Interviewer: What surface of the cyanobacterial cell division protein SepF does the binder cover?

Designer: Two exposed strand edges, which binder strands pair with, and the largely hydrophobic face between them. Every structure and outcome here is computed, and nothing is measured.

Interviewer: The target sequence is MAMVLNESTDRVRIKIMRPKSIAEASQCISAVREGITVVLGLGGMNPDEAQRIVDFVAGGVLALDGHRSRISEEVVLFAPILAKINLVSTETKEAA

The starting binder is GKEVIKAKGDQEFVFNFPKSKSKDRDVTLNVYVTRTKKGVRLEIIPILPDKESPPLVLFFPKESQ

Folding the sequences together gives this model.
């Protein structure tokens, strides 16, 4: 791709993706390859299918030297090599 | 105070920053997580050298299947 054409601004791209199949999960890997940070949503999905999708995407992102951070059982972050994830704080509010 | 976006489907967010004079293009994504019985609140703040953006605040409701 022609990366030379991004001359006047620096861009940070973040995308929520909710793949329902391995075919759709490959799009998540492609997004990270293009420099997009993916927020992977797995809610409402069969747990075995969700695990397969997460593992598939994680393998592809690892091959891209990208970053992964698990947020919850249903939310995982995947970021490109130049976008480091800094998990600053995590709270659990049970009495809400 | 930023609006909270319910993460129901595919959505893309783009943050534009003036081109840095520094050669360092690394981005840090500062992430704040709040887990509740109703779901997960995720706050993401993209940081570039000497720049930061307003937060992106997402809420992922707990979904039954």

Each variant is compared with the incumbent, the best design so far. What about binder mutations F17→K and E63→D?

Designer: F17 rests on target V12; E63 forms a salt bridge with target R18. The modelled interface deteriorates. K17 keeps its backbone pairing, but D63, perhaps too short, loses the bridge.

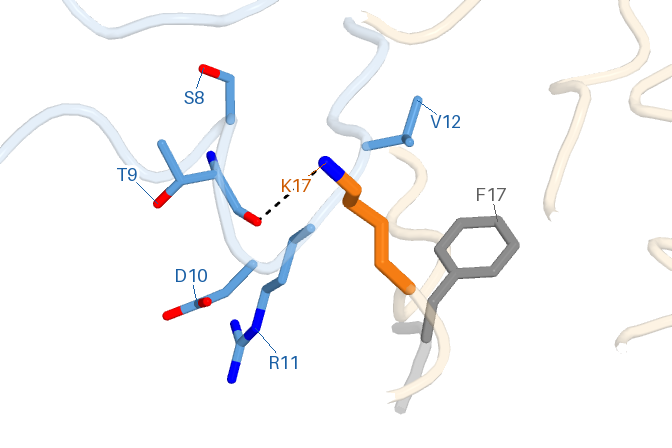
F17→K near target D10, R11 and V12, with the old side chain gray, the new one orange and target residues blue. Dashes in these pictures mark polar contacts in a single prediction; some don't hold up in repeat predictions, and the text doesn't count them.

Interviewer: And F13→Y with F15→L?

Designer: F13 lies against target I16, and F15 against V12 and I14. The modelled interface deteriorates sharply. Y13 preserves its contacts, while L15 retains only backbone pairing, suggesting that leucine underfills this hydrophobic spot.

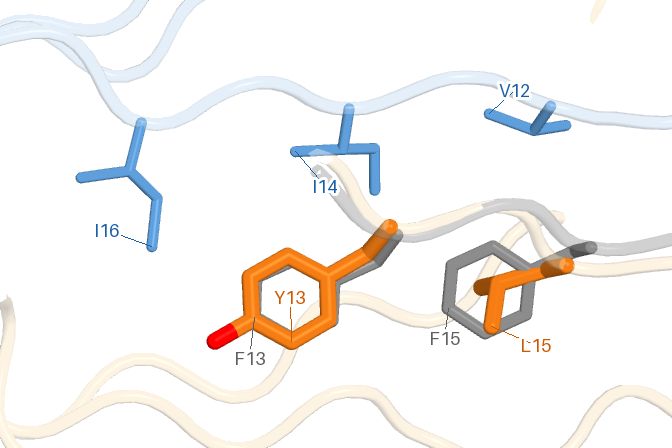
F13→Y and F15→L with target V12, I14 and I16.

Interviewer: What do L58→F and F60→Y do?

Designer: L58 touches target I16, and F60 covers V39 and V75. A large deterioration of the modelled interface follows. The binder shifts and neither new residue holds a contact, possibly because of the added bulk or a poorly accommodated hydroxyl.

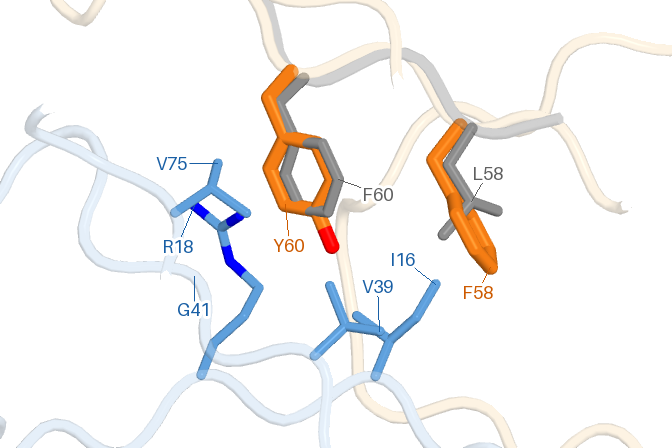
L58→F and F60→Y with target I16, V39 and V75.

Interviewer: How about F17→E and L58→N?

Designer: These replace the side chains on target V12 and I16, respectively. The modelled interface deteriorates greatly. N58 still reaches I16, but E17 loses V12 and its backbone bond to target D10. Polar groups probably suit this hydrophobic face badly, and D10 may repel glutamate.

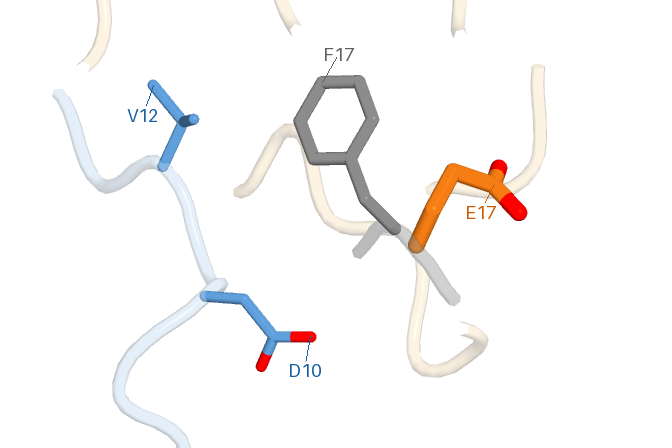
F17→E beside target D10 and V12.

Interviewer: V31→I with L56→F?

Designer: V31 meets target L87, and L56 meets I14. Here the modelled interface deteriorates markedly. Both contacts survive and I31 adds target L77, so the contacts leave this result unexplained.

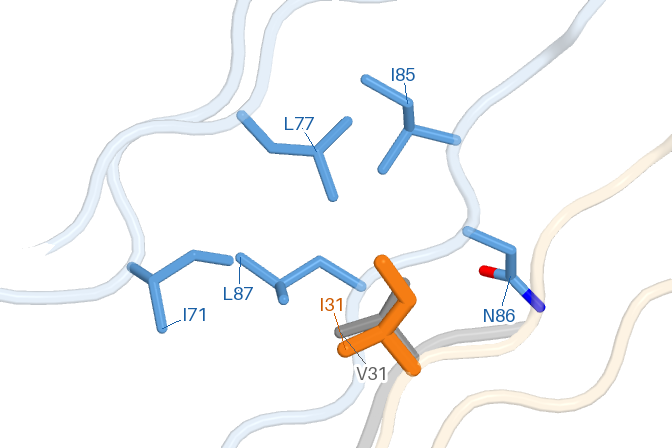
V31→I among target L77, I85 and L87.

Interviewer: What happens with K8→R and F15→D?

Designer: K8's backbone bonds to target R18; F15 pairs with V12 and covers I14. The modelled interface deteriorates. R8 only brushes R18, D15 gives up I14, and backbone pairing fails at binder positions 15 and 17. A charge among hydrophobic neighbours plausibly loosens the strand.

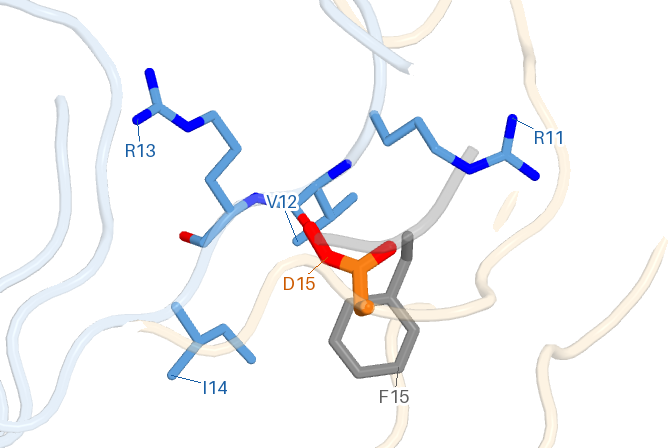
F15→D along target V12, R13 and I14.

Interviewer: And S20→D with T36→V?

Designer: S20 has a backbone hydrogen bond to target D10, and T36 grazes K93. The modelled interface is essentially unchanged. D20 loses its bond and V36 stays marginal, so both positions seem peripheral.

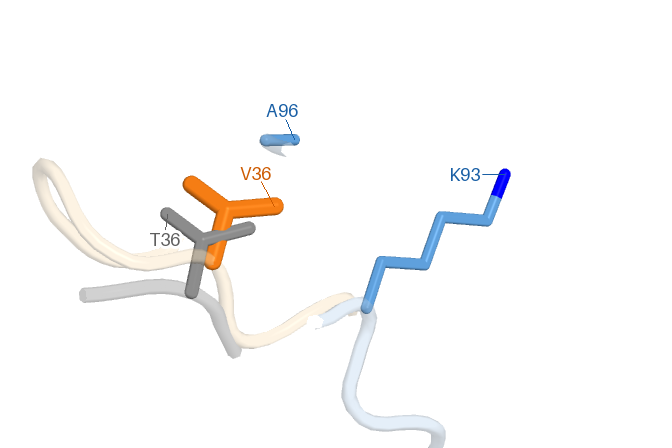
T36→V near target K93 and A96.

Interviewer: What about N16→V and R35→I?

Designer: N16 skims target T9 to R11. R35 bonds to the backbone of target I71 and pairs with E91 and K93. The modelled interface holds about level. V16 settles against T9, and I35 drops the I71 bond but keeps the pairing, which may matter more.

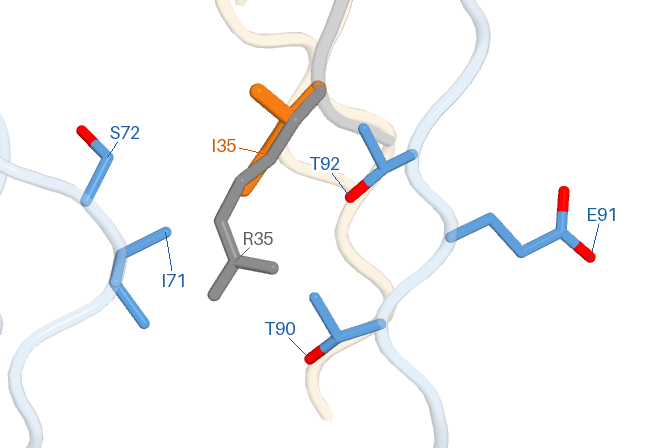
R35→I near target I71, E91 and T92.

Interviewer: A7→D and F60→W?

Designer: A7 touches target I16 and bonds through its backbone to R18; F60 sits on V39 and V75. The modelled interface deteriorates substantially. Yet D7 forms a salt bridge with R18, and W60 reaches more target residues. Binder I44 loses target I14 and binder E63 approaches the like-charged target E74, so the larger ring may displace its neighbours.

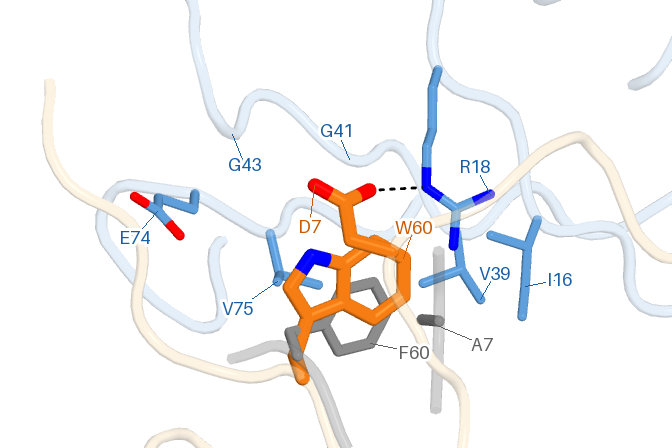
A7→D and F60→W with target I16, R18, V39 and V75.

Interviewer: How do D26→T and V31→L fare?

Designer: D26 makes a salt bridge with target K84; V31 touches L87 and pairs with N86 and V88. The modelled interface improves, making this variant the incumbent. T26 leans on K84, while L31 reaches target L77, I85 and L87 and extends the pairing to S89. Leucine may fill this pocket better than either branched alternative, though its share of the gain isn't isolated.

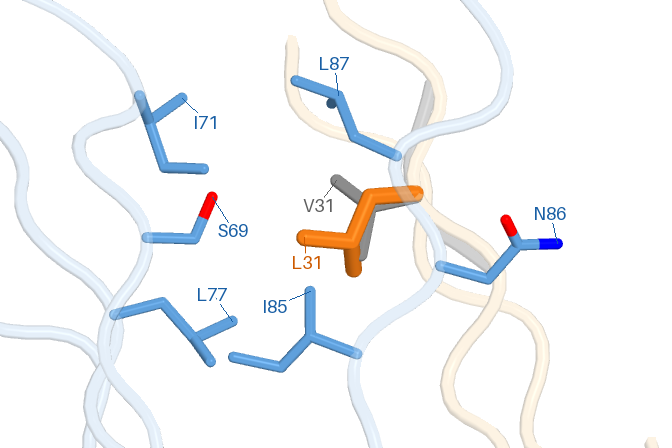
V31→L among target L77, I85 and L87.

Interviewer: On that incumbent, L48→F and L56→F?

Designer: L48 hardly reaches target D10, and L56 rests on I14. The modelled interface deteriorates. F48 gains target D10 and V12, and F56 keeps I14, but binder F15 loses I14 and binder V27 loses V12. The new rings may crowd out existing contacts.

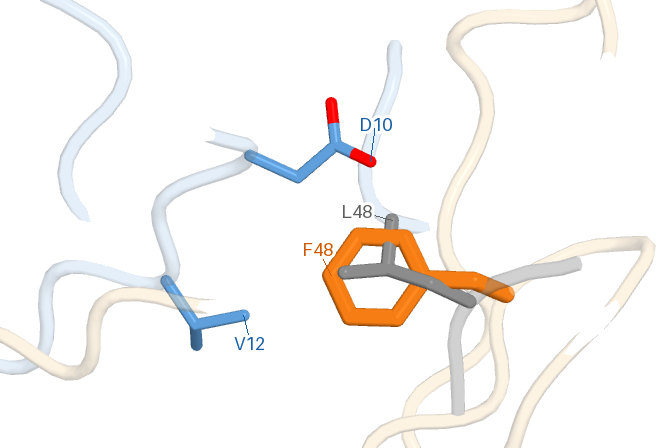
L48→F beside target D10 and V12.

Interviewer: What about V33→A with V40→T?

Designer: V33 contacts target I71 and T90, and V40 contacts S72. This time the modelled interface improves, and the variant becomes the incumbent. A33 keeps only its backbone pairing, while T40 hydrogen-bonds to target S72 and E74 and touches V75. A hydroxyl likely suits that polar turn, and alanine may make room.

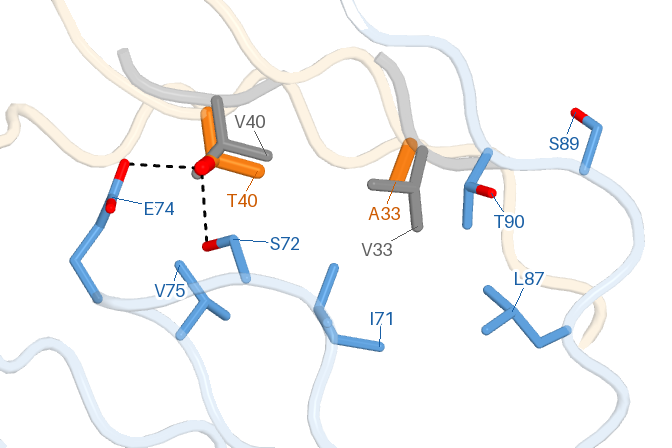
V33→A and V40→T with target I71, S72, E74 and T90.

Interviewer: From there, G9→L and A33→H?

Designer: G9 lies at the fringe of target I16 and R18; A33 pairs with S89 and E91. The modelled interface deteriorates. L9 gains R18 and H33 touches target I71 and T90, but the pairing at 33 disappears. Histidine may wedge the strands apart.

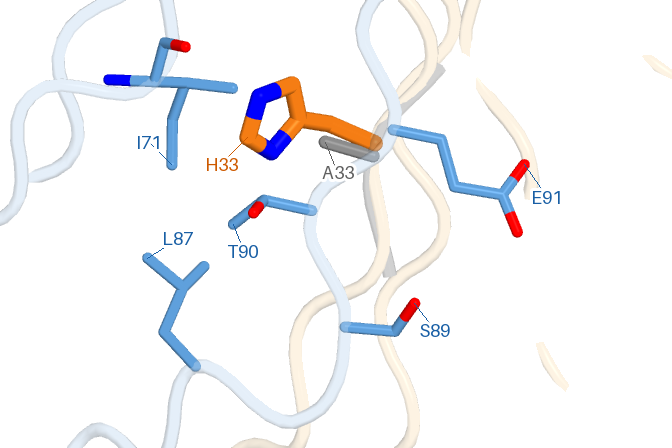
A33→H near target I71, S89, T90 and E91.

Interviewer: E12→V and T34→H?

Designer: E12 forms a salt bridge with target R13 and touches K15; T34 meets K93. There is little change in the modelled interface. V12 of the binder keeps only K15, while H34 adds a hydrogen bond to target E91. Either the changes offset each other or these contacts count for little.

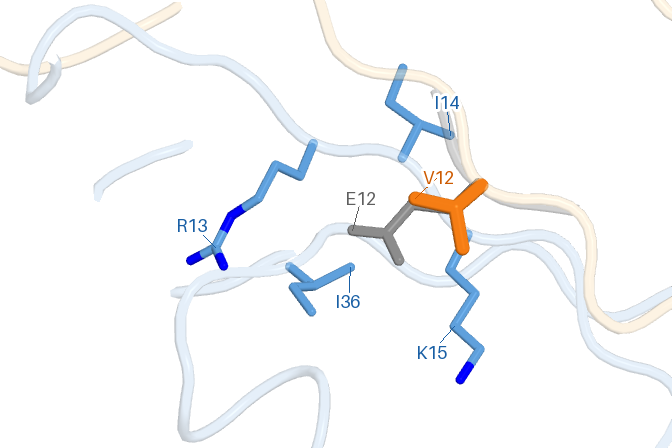
E12→V beside target R13 and K15.

Interviewer: And Q11→H with F15→L?

Designer: Q11 pairs with target I16, and F15 pairs with V12 and covers I14. The modelled interface deteriorates severely. The binder adopts another pose, with H11 out of contact and L15 just skimming target I16, V39 and V75. This fits F15 being an anchor, although it never changes alone.

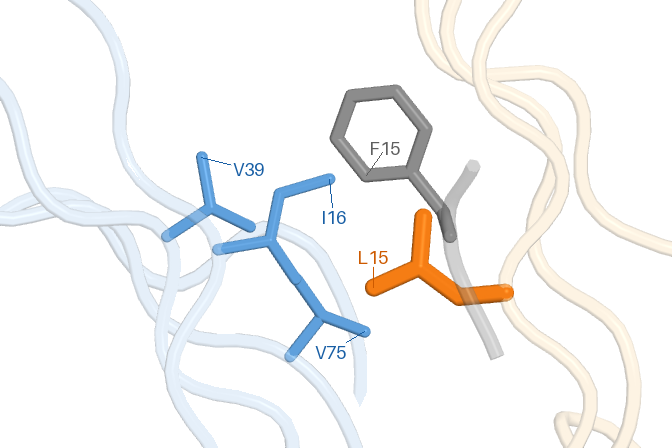
F15→L with target I16, V39 and V75, the old binder laid onto the new pose.

Interviewer: What comes of K8→Y and L29→N?

Designer: K8 now only grazes target I16; L29 touches T37 and pairs with K84 and N86. The modelled interface stays much the same. Y8 remains marginal, and N29 loses T37 but keeps the pairing, apparently the more useful part.

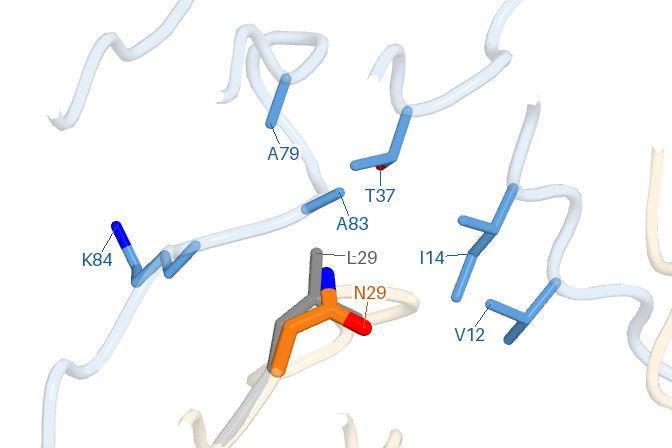
L29→N near target T37, A83 and K84.

Interviewer: F60→D and E63→A?

Designer: F60 now spans target I16, V39, G41 and V75, while E63 brushes G43 and G44. The modelled interface deteriorates steeply. Neither replacement holds a contact, and binder F15 loses target I14. Putting a charge where the ring covered a hydrophobic patch is the likely cause.

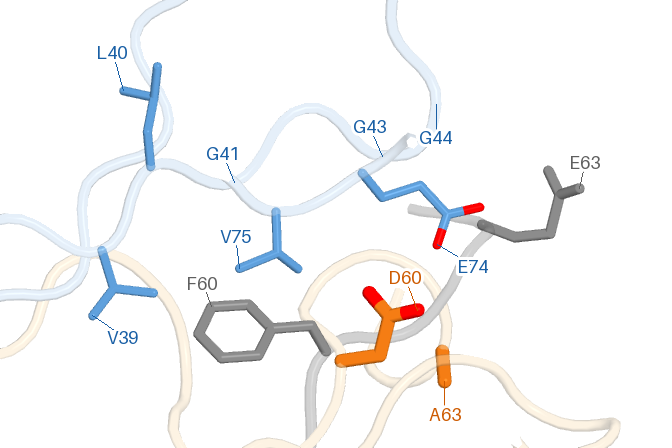
F60→D and E63→A with target V39, G41, G43 and V75.

Interviewer: Which design is best overall?

Designer: The one carrying D26→T, V31→L, V33→A and V40→T. Its modelled interface improves on the start and is predicted with confidence.

Its sequence is GKEVIKAKGDQEFVFNFPKSKSKDRTVTLNLYATRTKKGTRLEIIPILPDKESPPLVLFFPKESQ

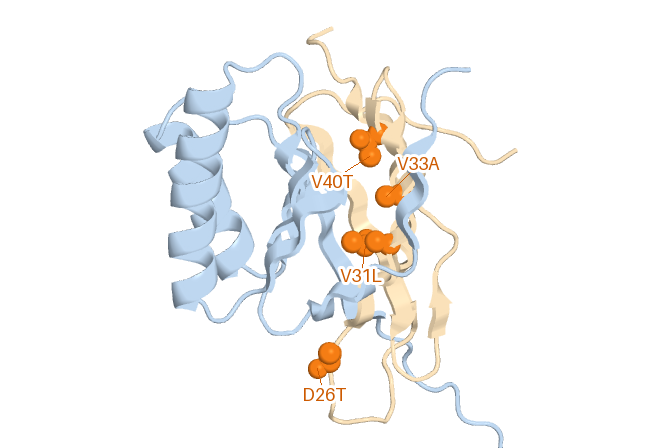
The final complex, target pale blue and binder pale orange, with side chains that differ from the start as orange spheres.

Interviewer: So what does this target want from a binder?

Designer: The predictions favor unbroken backbone pairing along target D10 to I16 and L82 to K93, with closely fitted hydrophobic side chains between. That means phenylalanine at binder 15 and 17 over target V12 and I14, leucine at 58 on I16, and phenylalanine at 60 over V39 and V75. They also favor leucine at binder 31 against target L77, I85 and L87, a small residue at 33, and threonine at 40 beside target S72 and E74. Since mutations come in pairs, each preference is an inference.

The salt bridges from binder 12 and 26 look dispensable. The predictions argue against charges at binder 15, 17 or 60, a smaller side chain at 15, and extra bulk at 33, 56, 58 or 60, even when it adds contacts.